# Refining a minibinder against a Deinococcus PEGA domain

How can a helical binder grip a surface of strands and loops where aromatic and aliphatic side chains lie among charges and backbone polar groups? It must cover the greasy parts without stranding the polar ones. That was the problem posed by a PEGA domain-containing protein from Deinococcus hopiensis.

Target sequence, possibly a single domain: MGSMKRFGLLVLATTLLASCSTTPTPAMHSLTVTIADITQAMPVLVWNATRDEVVFDGSIAGSKVFANLPANEEYVVLARFSPGYSTVPASQKISLTGDKTITLVYAVPVPGETNR

Starting 65-residue minibinder: NKGERLLRILGFKSAEEFFEYLKEMKAEIEEKYKNGELSEEEYLAEMSKYIHDHMIYEDIMEMLQ

Co-folded model of the target and the binder:
């Protein structure tokens, strides 16, 4: 004589869900730096002036995208000198209010010295 | 101050140090050209560096205000 008793155990589901968030989603945008009119890699500094953070200090050929940058902050894109190439202006400032492209337009104004 | 921080990133202790660097570079280039030590082509090449760095200096001076 066996009877099975089923206990309806009320499982207190402890919600593992985080509390509702009212924090605004952080705005992030991309910055694209494009080297125009030449194919060589050019030395570029990208600096977040608001945070005092160097985003990039190196060489860019063609185009480089810096993704997930804090929005609405001031960025400086500065061309370092490269012999035999010029760009005007040497630096540009922007507020990253959306996805932005900064284009560095280069010329070869003086033949010769870069052959050294 | 943003101007001071950018100066440090570029390797200068102060705006005065950057200005003296520019002044000495230009003076040396002009002296070499006057003395016949540079061709016109070499002079223009060296002056392009001076012009480039001077544009950066002007941007820094604006940031220092």
């Amino acid at each position: 004589m066996g009877s099975m008793k089923r206990f309806g155990l009320l499982v207190l589901a402890t919600t593992l869900l985080a509390s509702c968030s009212t924090t605004p989603t952080p705005a992030m945008h991309s910055l694209t730096v494009t080297i125009a009119d030449i194919t060589q890699a050019m030395p570029v500094l990208v600096w977040n002036a608001t945070r005092d953070e160097v985003v990039f200090d190196g060489s860019i050929a063609g185009s480089k995208v810096f993704a997930n940058l804090p929005a609405n902050e001031e960025y400086v894109v500065l061309a370092r000198f490269s012999p035999g190439y010029s760009t005007v202006p040497a630096s540009q400032k922007i507020s990253l209010t959306g996805d932005k492209t900064i284009t560095l337009v280069y010329a070869v104004p003086v033949p010769g010295e870069t052959n050294r | 101050n943003k101007g001071e921080r950018l100066l440090r990133i570029l390797g200068f202790k102060s705006a005065e140090e950057f200005f003296e660097y520019l002044k000495e570079m230009k003076a040396e280039i002009e002296e070499k050209y006057k003395n016949g030590e540079l061709s016109e082509e070499e002079y223009l090449a060296e002056m392009s560096k001076y012009i480039h760095d001077h544009m950066i200096y002007e941007d820094i001076m604006e940031m220092l205000q």

All structures and binding outcomes here were computed, and none was measured.

Initially, the binder's first helix lay against target L45, W47, V54 and L78, while its third helix met the target from L78 to S91. Each mutant was compared with the parent sequence, meaning the best design up to that point.

## K49Y

The K49Y replacement seemed to hurt predicted binding badly. Binder K49, in the third helix, had rested against target F81, and the mutant could not be placed reliably. Lysine offers a flexible hydrocarbon stem, which a rigid ring may have been unable to imitate.

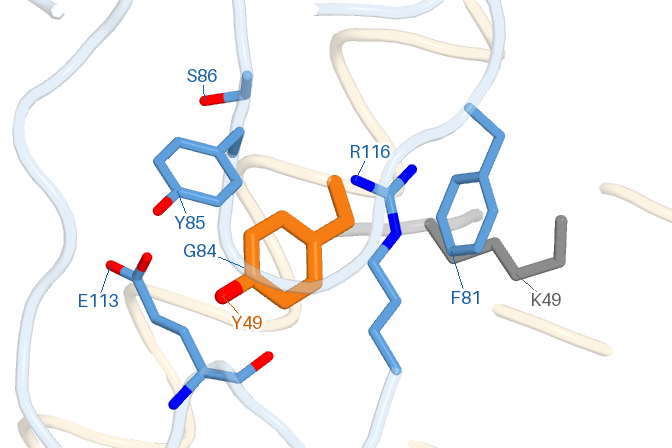
K49Y near target F81, G84, Y85 and S86, with the old side chain gray, the new one orange and target residues blue. Dashes in these pictures mark polar contacts in a single prediction; the text follows the consensus of the predictions, so the two can differ.

## I56K

I56K strongly destabilized the modelled complex. Binder I56, in the third helix, had packed against target L78 and A90. Lysine instead touched F81 and A90 and hydrogen-bonded to the A79 backbone, while the binder shifted and its H52 lost its own bond to A79. New contacts around F81 apparently could not pay for putting a charge into a hydrophobic patch.

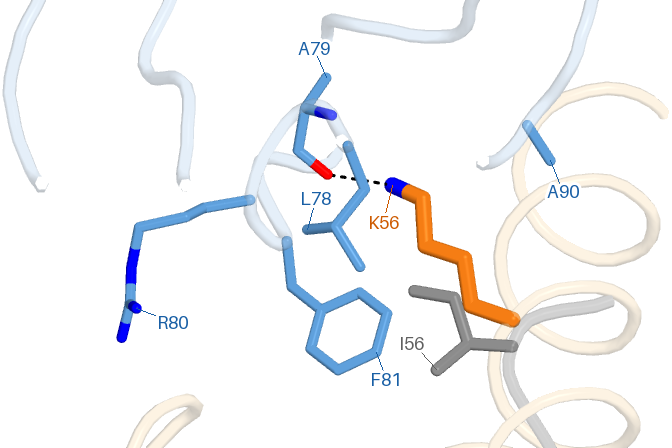
I56K with target L78, A79, R80, F81 and A90.

## H52D

The H52D mutant had far lower predicted affinity than the parent sequence. From the third helix, binder H52 had hydrogen-bonded to the backbone of target A79 and F81 and packed against those residues, R80 and A90. Aspartate left no dependable binding arrangement, plausibly because it is shorter, negatively charged and has no ring to pack.

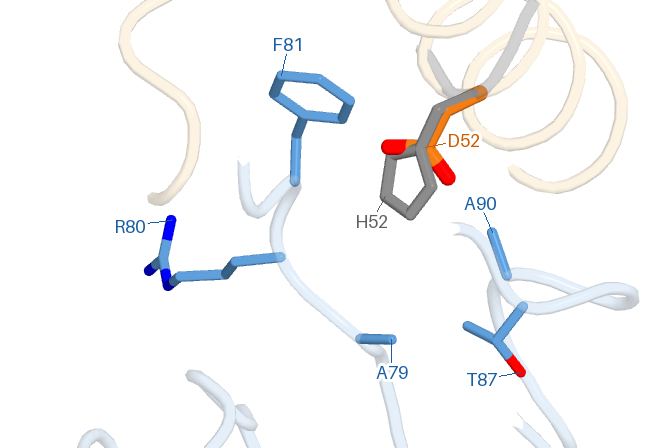
H52D, overlaid on the earlier pose, with target A79, R80, F81, T87 and A90.

## K2G/L44F/A45F

According to the model, K2G/L44F/A45F likely diminished binding greatly. Binder K2, in the N-terminal loop, had touched target A49 and formed a salt bridge with E74, whereas binder L44 and A45, in the third helix, had no persistent target contact. The mutant's placement was uncertain, and the lost charge could not be separated from the added bulk.

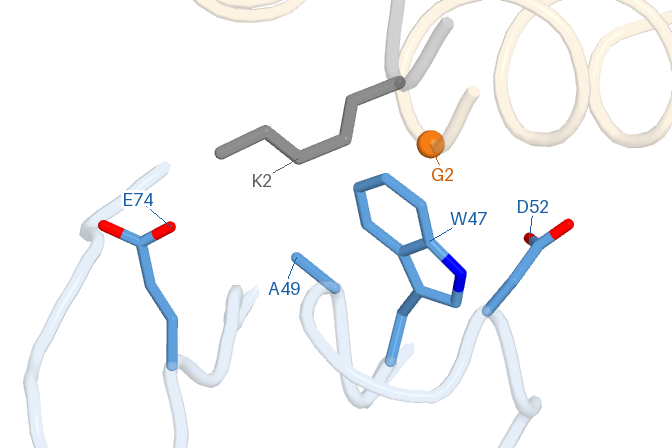
K2G with target W47, A49, D52 and E74.

## S48V

S48V essentially left predicted binding as it was. In the third helix, serine had grazed target F81, and valine grazed F81 and S86. The binder shifted, exchanging its K2 and R5 salt bridges for backbone hydrogen bonds from residues 3 to 5 to target D52, with no net advantage.

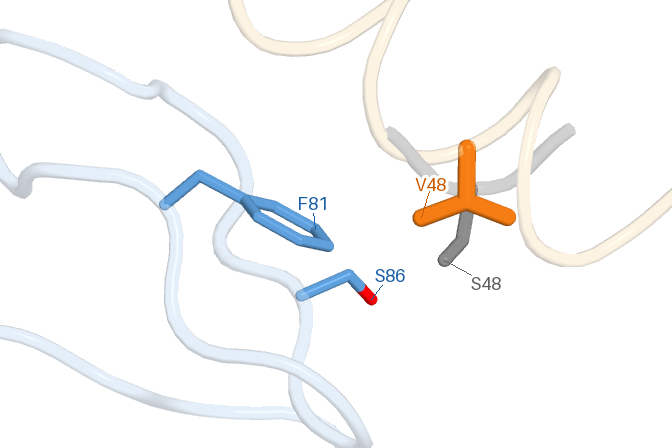
S48V with target F81 and S86.

## S48A

Against the parent sequence, S48A won on predicted affinity and was carried forward. Alanine packed against target F81, which serine had only brushed. The same shift toward backbone bonds with target D52 had occurred with valine, so that alone could not explain the gain. A small, helix-favoring side chain may have fitted better than a branched one.

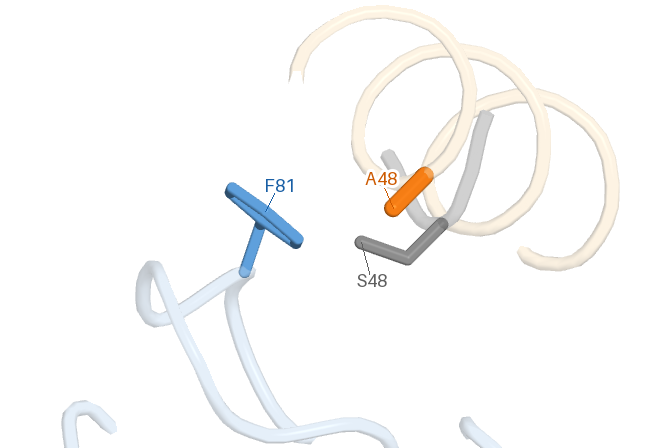
S48A beside target F81.

## M63F

M63F seemed to help in the prediction and joined the parent sequence. Near the end of the third helix, methionine and phenylalanine both packed against target W47, V76 and K93. With the partners unchanged, the likely benefit was fit: a flat, rigid ring can cover a tryptophan, a valine and a lysine stem while giving up less flexibility.

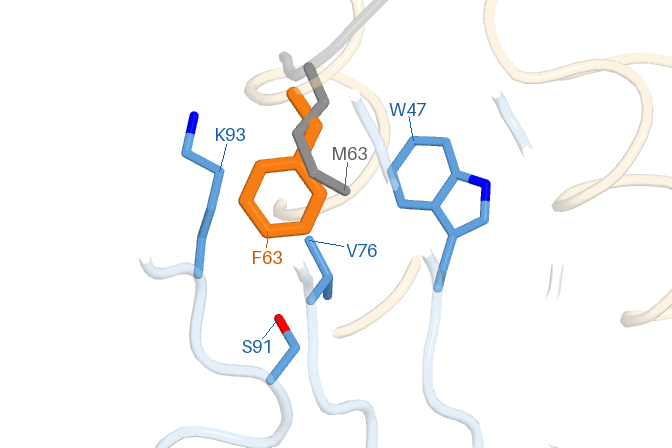
M63F with target W47, V76, S91 and K93.

## E4Y/L10Y/H52I

E4Y/L10Y/H52I severely destabilized the predicted complex, leaving no trustworthy pose. In the first helix, binder E4 had bonded to target D52 through its backbone, and L10 had lightly touched target L45 and R80. Isoleucine could not reproduce binder H52's side-chain hydrogen bonds to A79 and F81, making it a suspect, although either tyrosine might have contributed.

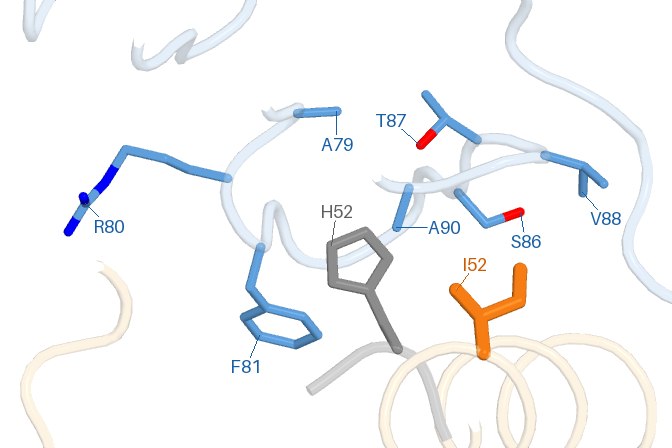
H52I with target A79, R80, F81, T87 and A90.

## E4A

The E4A mutant had similar predicted affinity to the parent sequence and was not kept. Alanine made the same backbone hydrogen bond to target D52 as glutamate had. A contact made through the main chain can survive the loss of most of a side chain.

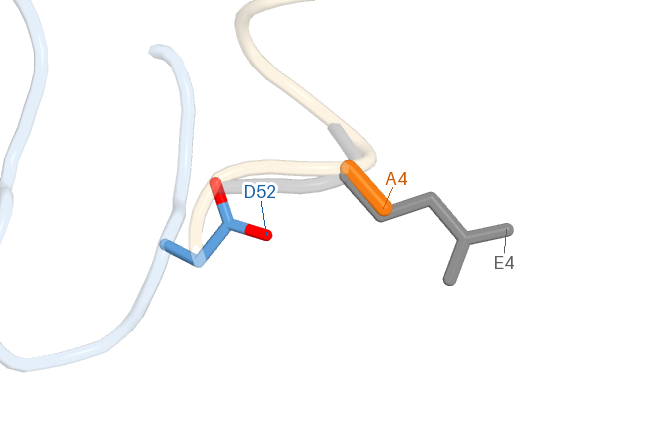
E4A beside target D52.

## I51V

By the model's account, I51V likely had no effect on binding, and the parent sequence stood. Neither residue at this third-helix position held a lasting contact with the target, so trimming a methyl group changed little.

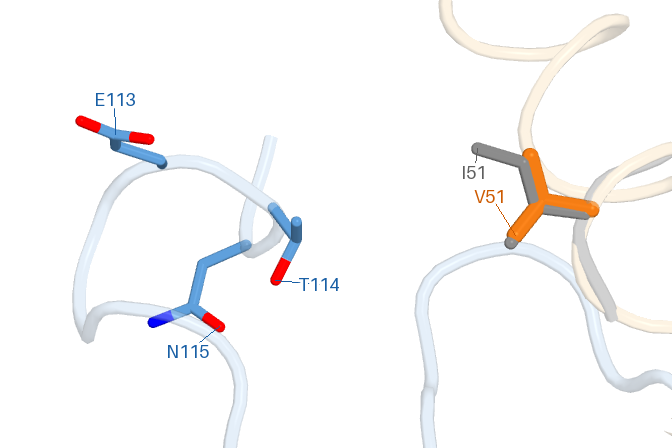
I51V with target E113, T114 and N115.

## H52L

What H52L did was sharply reduce predicted binding. Binder H52's contacts with target A79, R80 and F81 gave way to an unresolved pose. Leucine offered bulk without side-chain hydrogen bonding. Together with the aspartate result, this suggested that the site needed both histidine's shape and its polar nitrogens.

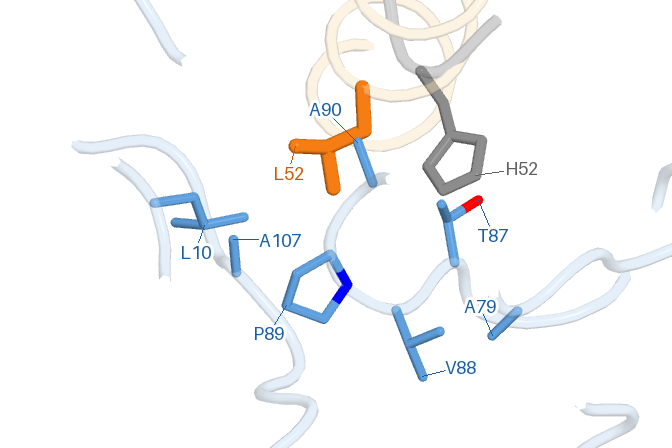
H52L with target A79, T87, V88, P89 and A90.

## K49Y with S48A/M63F in place

Against the updated parent sequence, K49Y lost heavily on predicted affinity. Tyrosine packed against target F81 as lysine had, but the binder moved, and its residues 4 to 6 lost their backbone bonds to target D52. The ring may have kept a local contact at the expense of a distant one.

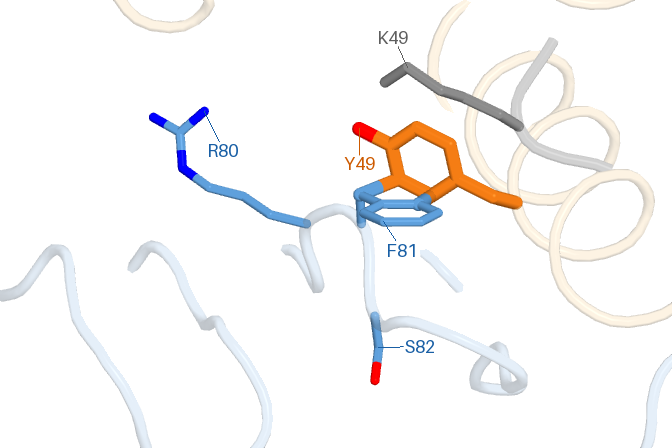
K49Y with target R80, F81 and S82.

## L6H

L6H seemed to do serious harm to modelled binding. Binder L6, in the first helix, had packed against target L45 and W47. Histidine hydrogen-bonded to W47 and touched A49, but left L45, and the shifted helix lost its backbone bonds to target D52. One new polar contact was apparently poor compensation for leucine's hydrophobic fit.

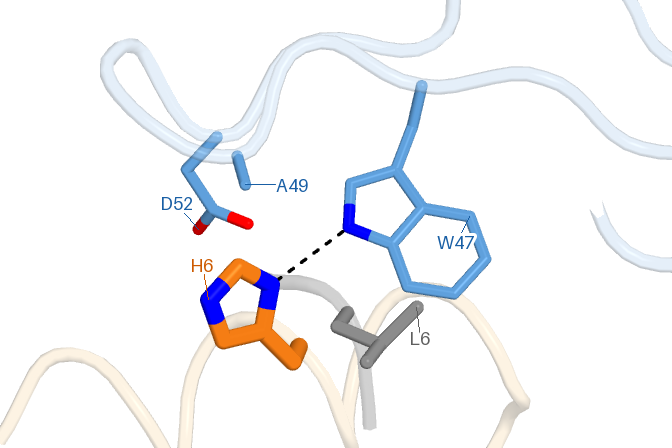
L6H, with the old binder overlaid on the new pose, beside target W47, A49 and D52.

## L10V/K49F/L64I

L10V/K49F/L64I greatly destabilized the computed complex. Binder position 10 still touched the target only lightly, position 49 moved from target F81 to G84, and position 64 lost its faint contact with W47. The backbone bonds to target D52 also disappeared. A ring at 49 echoed the tyrosine mutants, but no replacement could be blamed individually.

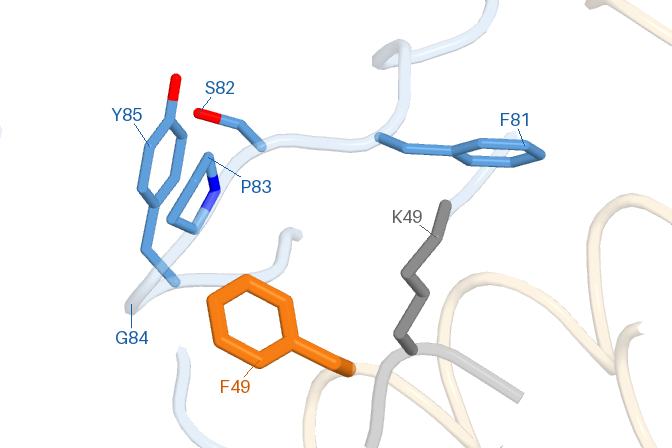
K49F with target F81, S82, P83, G84 and Y85.

## K49G

Predicted affinity was much lower for K49G than for the parent sequence. Glycine gave up lysine's packing against target F81 and may also have loosened the helix. Since both removing the side chain and making it aromatic were costly, a long, flexible one seemed to suit this position.

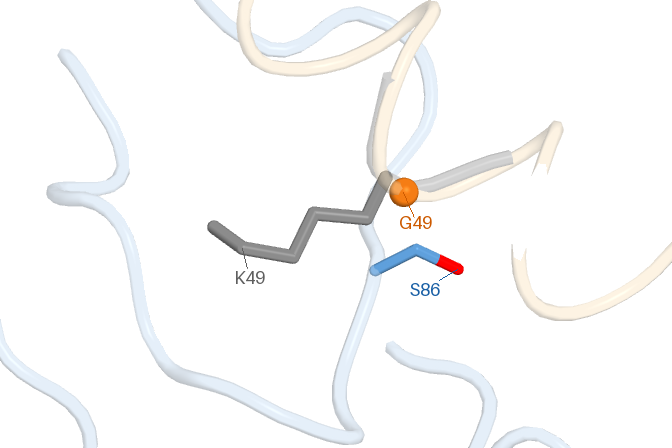
K49G, with the old binder overlaid on the new pose, near target S86.

## I9V/K26D/F63L

The model indicated that I9V/K26D/F63L likely diminished binding. In the first helix, binder I9 had touched target V54 and bonded to R80 through its backbone; valine packed against L45, W47 and V54 in a shifted pose lacking the backbone bonds to target D52. Position 26, in the second helix, stayed clear of the target. Leucine at 63 lost W47 and V76 and only skimmed K93, a plausible but unisolated cause.

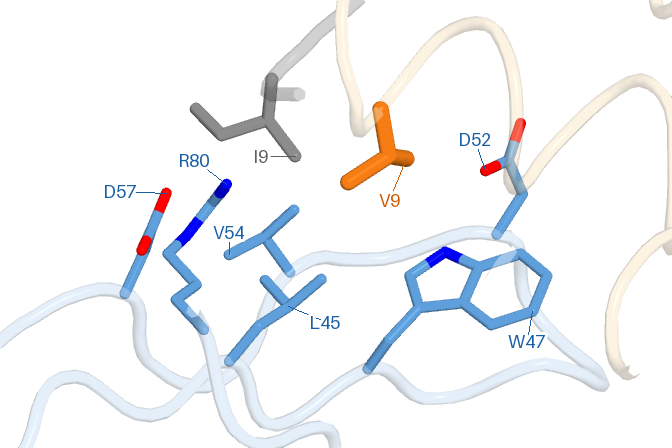
I9V with target L45, W47, D52, V54 and R80.

## K2L

The effect of K2L was to reduce predicted binding. By then binder K2 only brushed target D52, and leucine brushed A49 and D52. These slight contacts did not explain the loss, though a positive charge near the aspartate may have been useful.

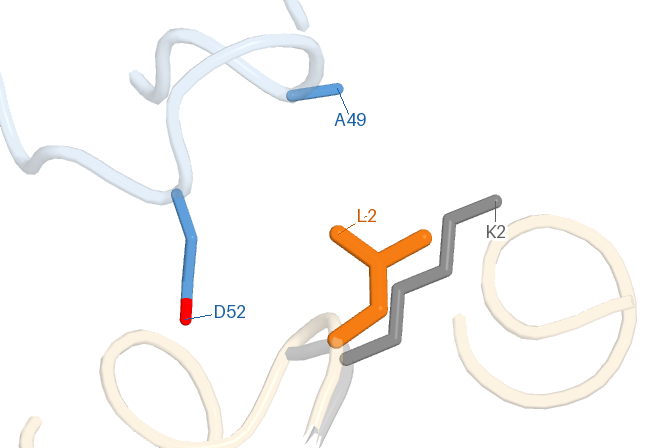
K2L with target A49 and D52.

## R5K/I9A/E46R

Against the parent sequence, R5K/I9A/E46R won on predicted affinity and was adopted. Binder K5 retained arginine's packing and backbone bond with target D52. A9 gave up target V54 but kept the backbone bond to R80, and binder L10 gained packing against L78. Position 46, in the third helix, had no stable target contact either way. The smaller residue at 9 may have let the first helix settle closer, but the credit belonged to the set.

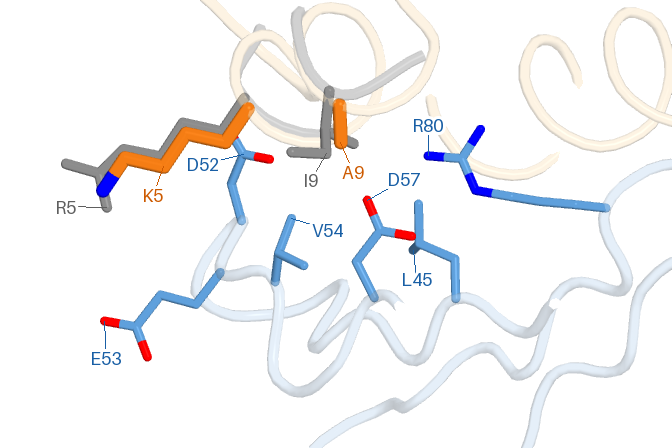
I9A and R5K with target L45, D52, V54 and R80.

## The resulting design

The best design overall carried R5K/I9A/E46R/S48A/M63F. It was predicted to bind far better than the starting sequence, with a confidently modelled interface.

Final sequence: NKGEKLLRALGFKSAEEFFEYLKEMKAEIEEKYKNGELSEEEYLARMAKYIHDHMIYEDIMEFLQ

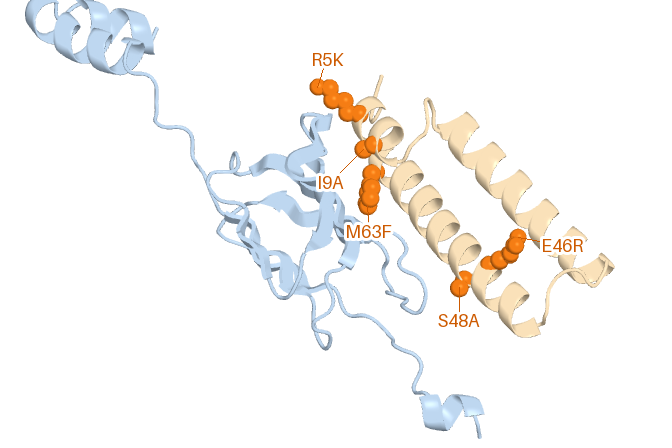
The final complex, with the target pale blue, the binder pale orange and side chains that differ from the start as orange spheres.

## What this target wants

The predictions favored hydrophobic cover for the target's strands: leucine at binder position 6 against L45 and W47, isoleucine at 56 against L78 and A90, and phenylalanine at 63 against W47, V76 and K93. Binder L10 and L64 added packing. M55, against target V88 and A90, and D59, bonded to S91, also contributed contacts but were never varied.

Around target F81, they favored histidine at binder position 52 to bond with the backbone, flexible lysine at 49 and small alanine at 48. At the other end, they favored a first helix presenting its backbone to target D52 and R80, with lysine retained at position 2. K5, A9 and R46 were supported only as a group.

The replacements the predictions most clearly warned against were histidine at 6, lysine at 56, aspartate or leucine at 52, and tyrosine or glycine at 49. A new local contact was no guarantee of improvement, especially when it came with the loss of established contacts elsewhere.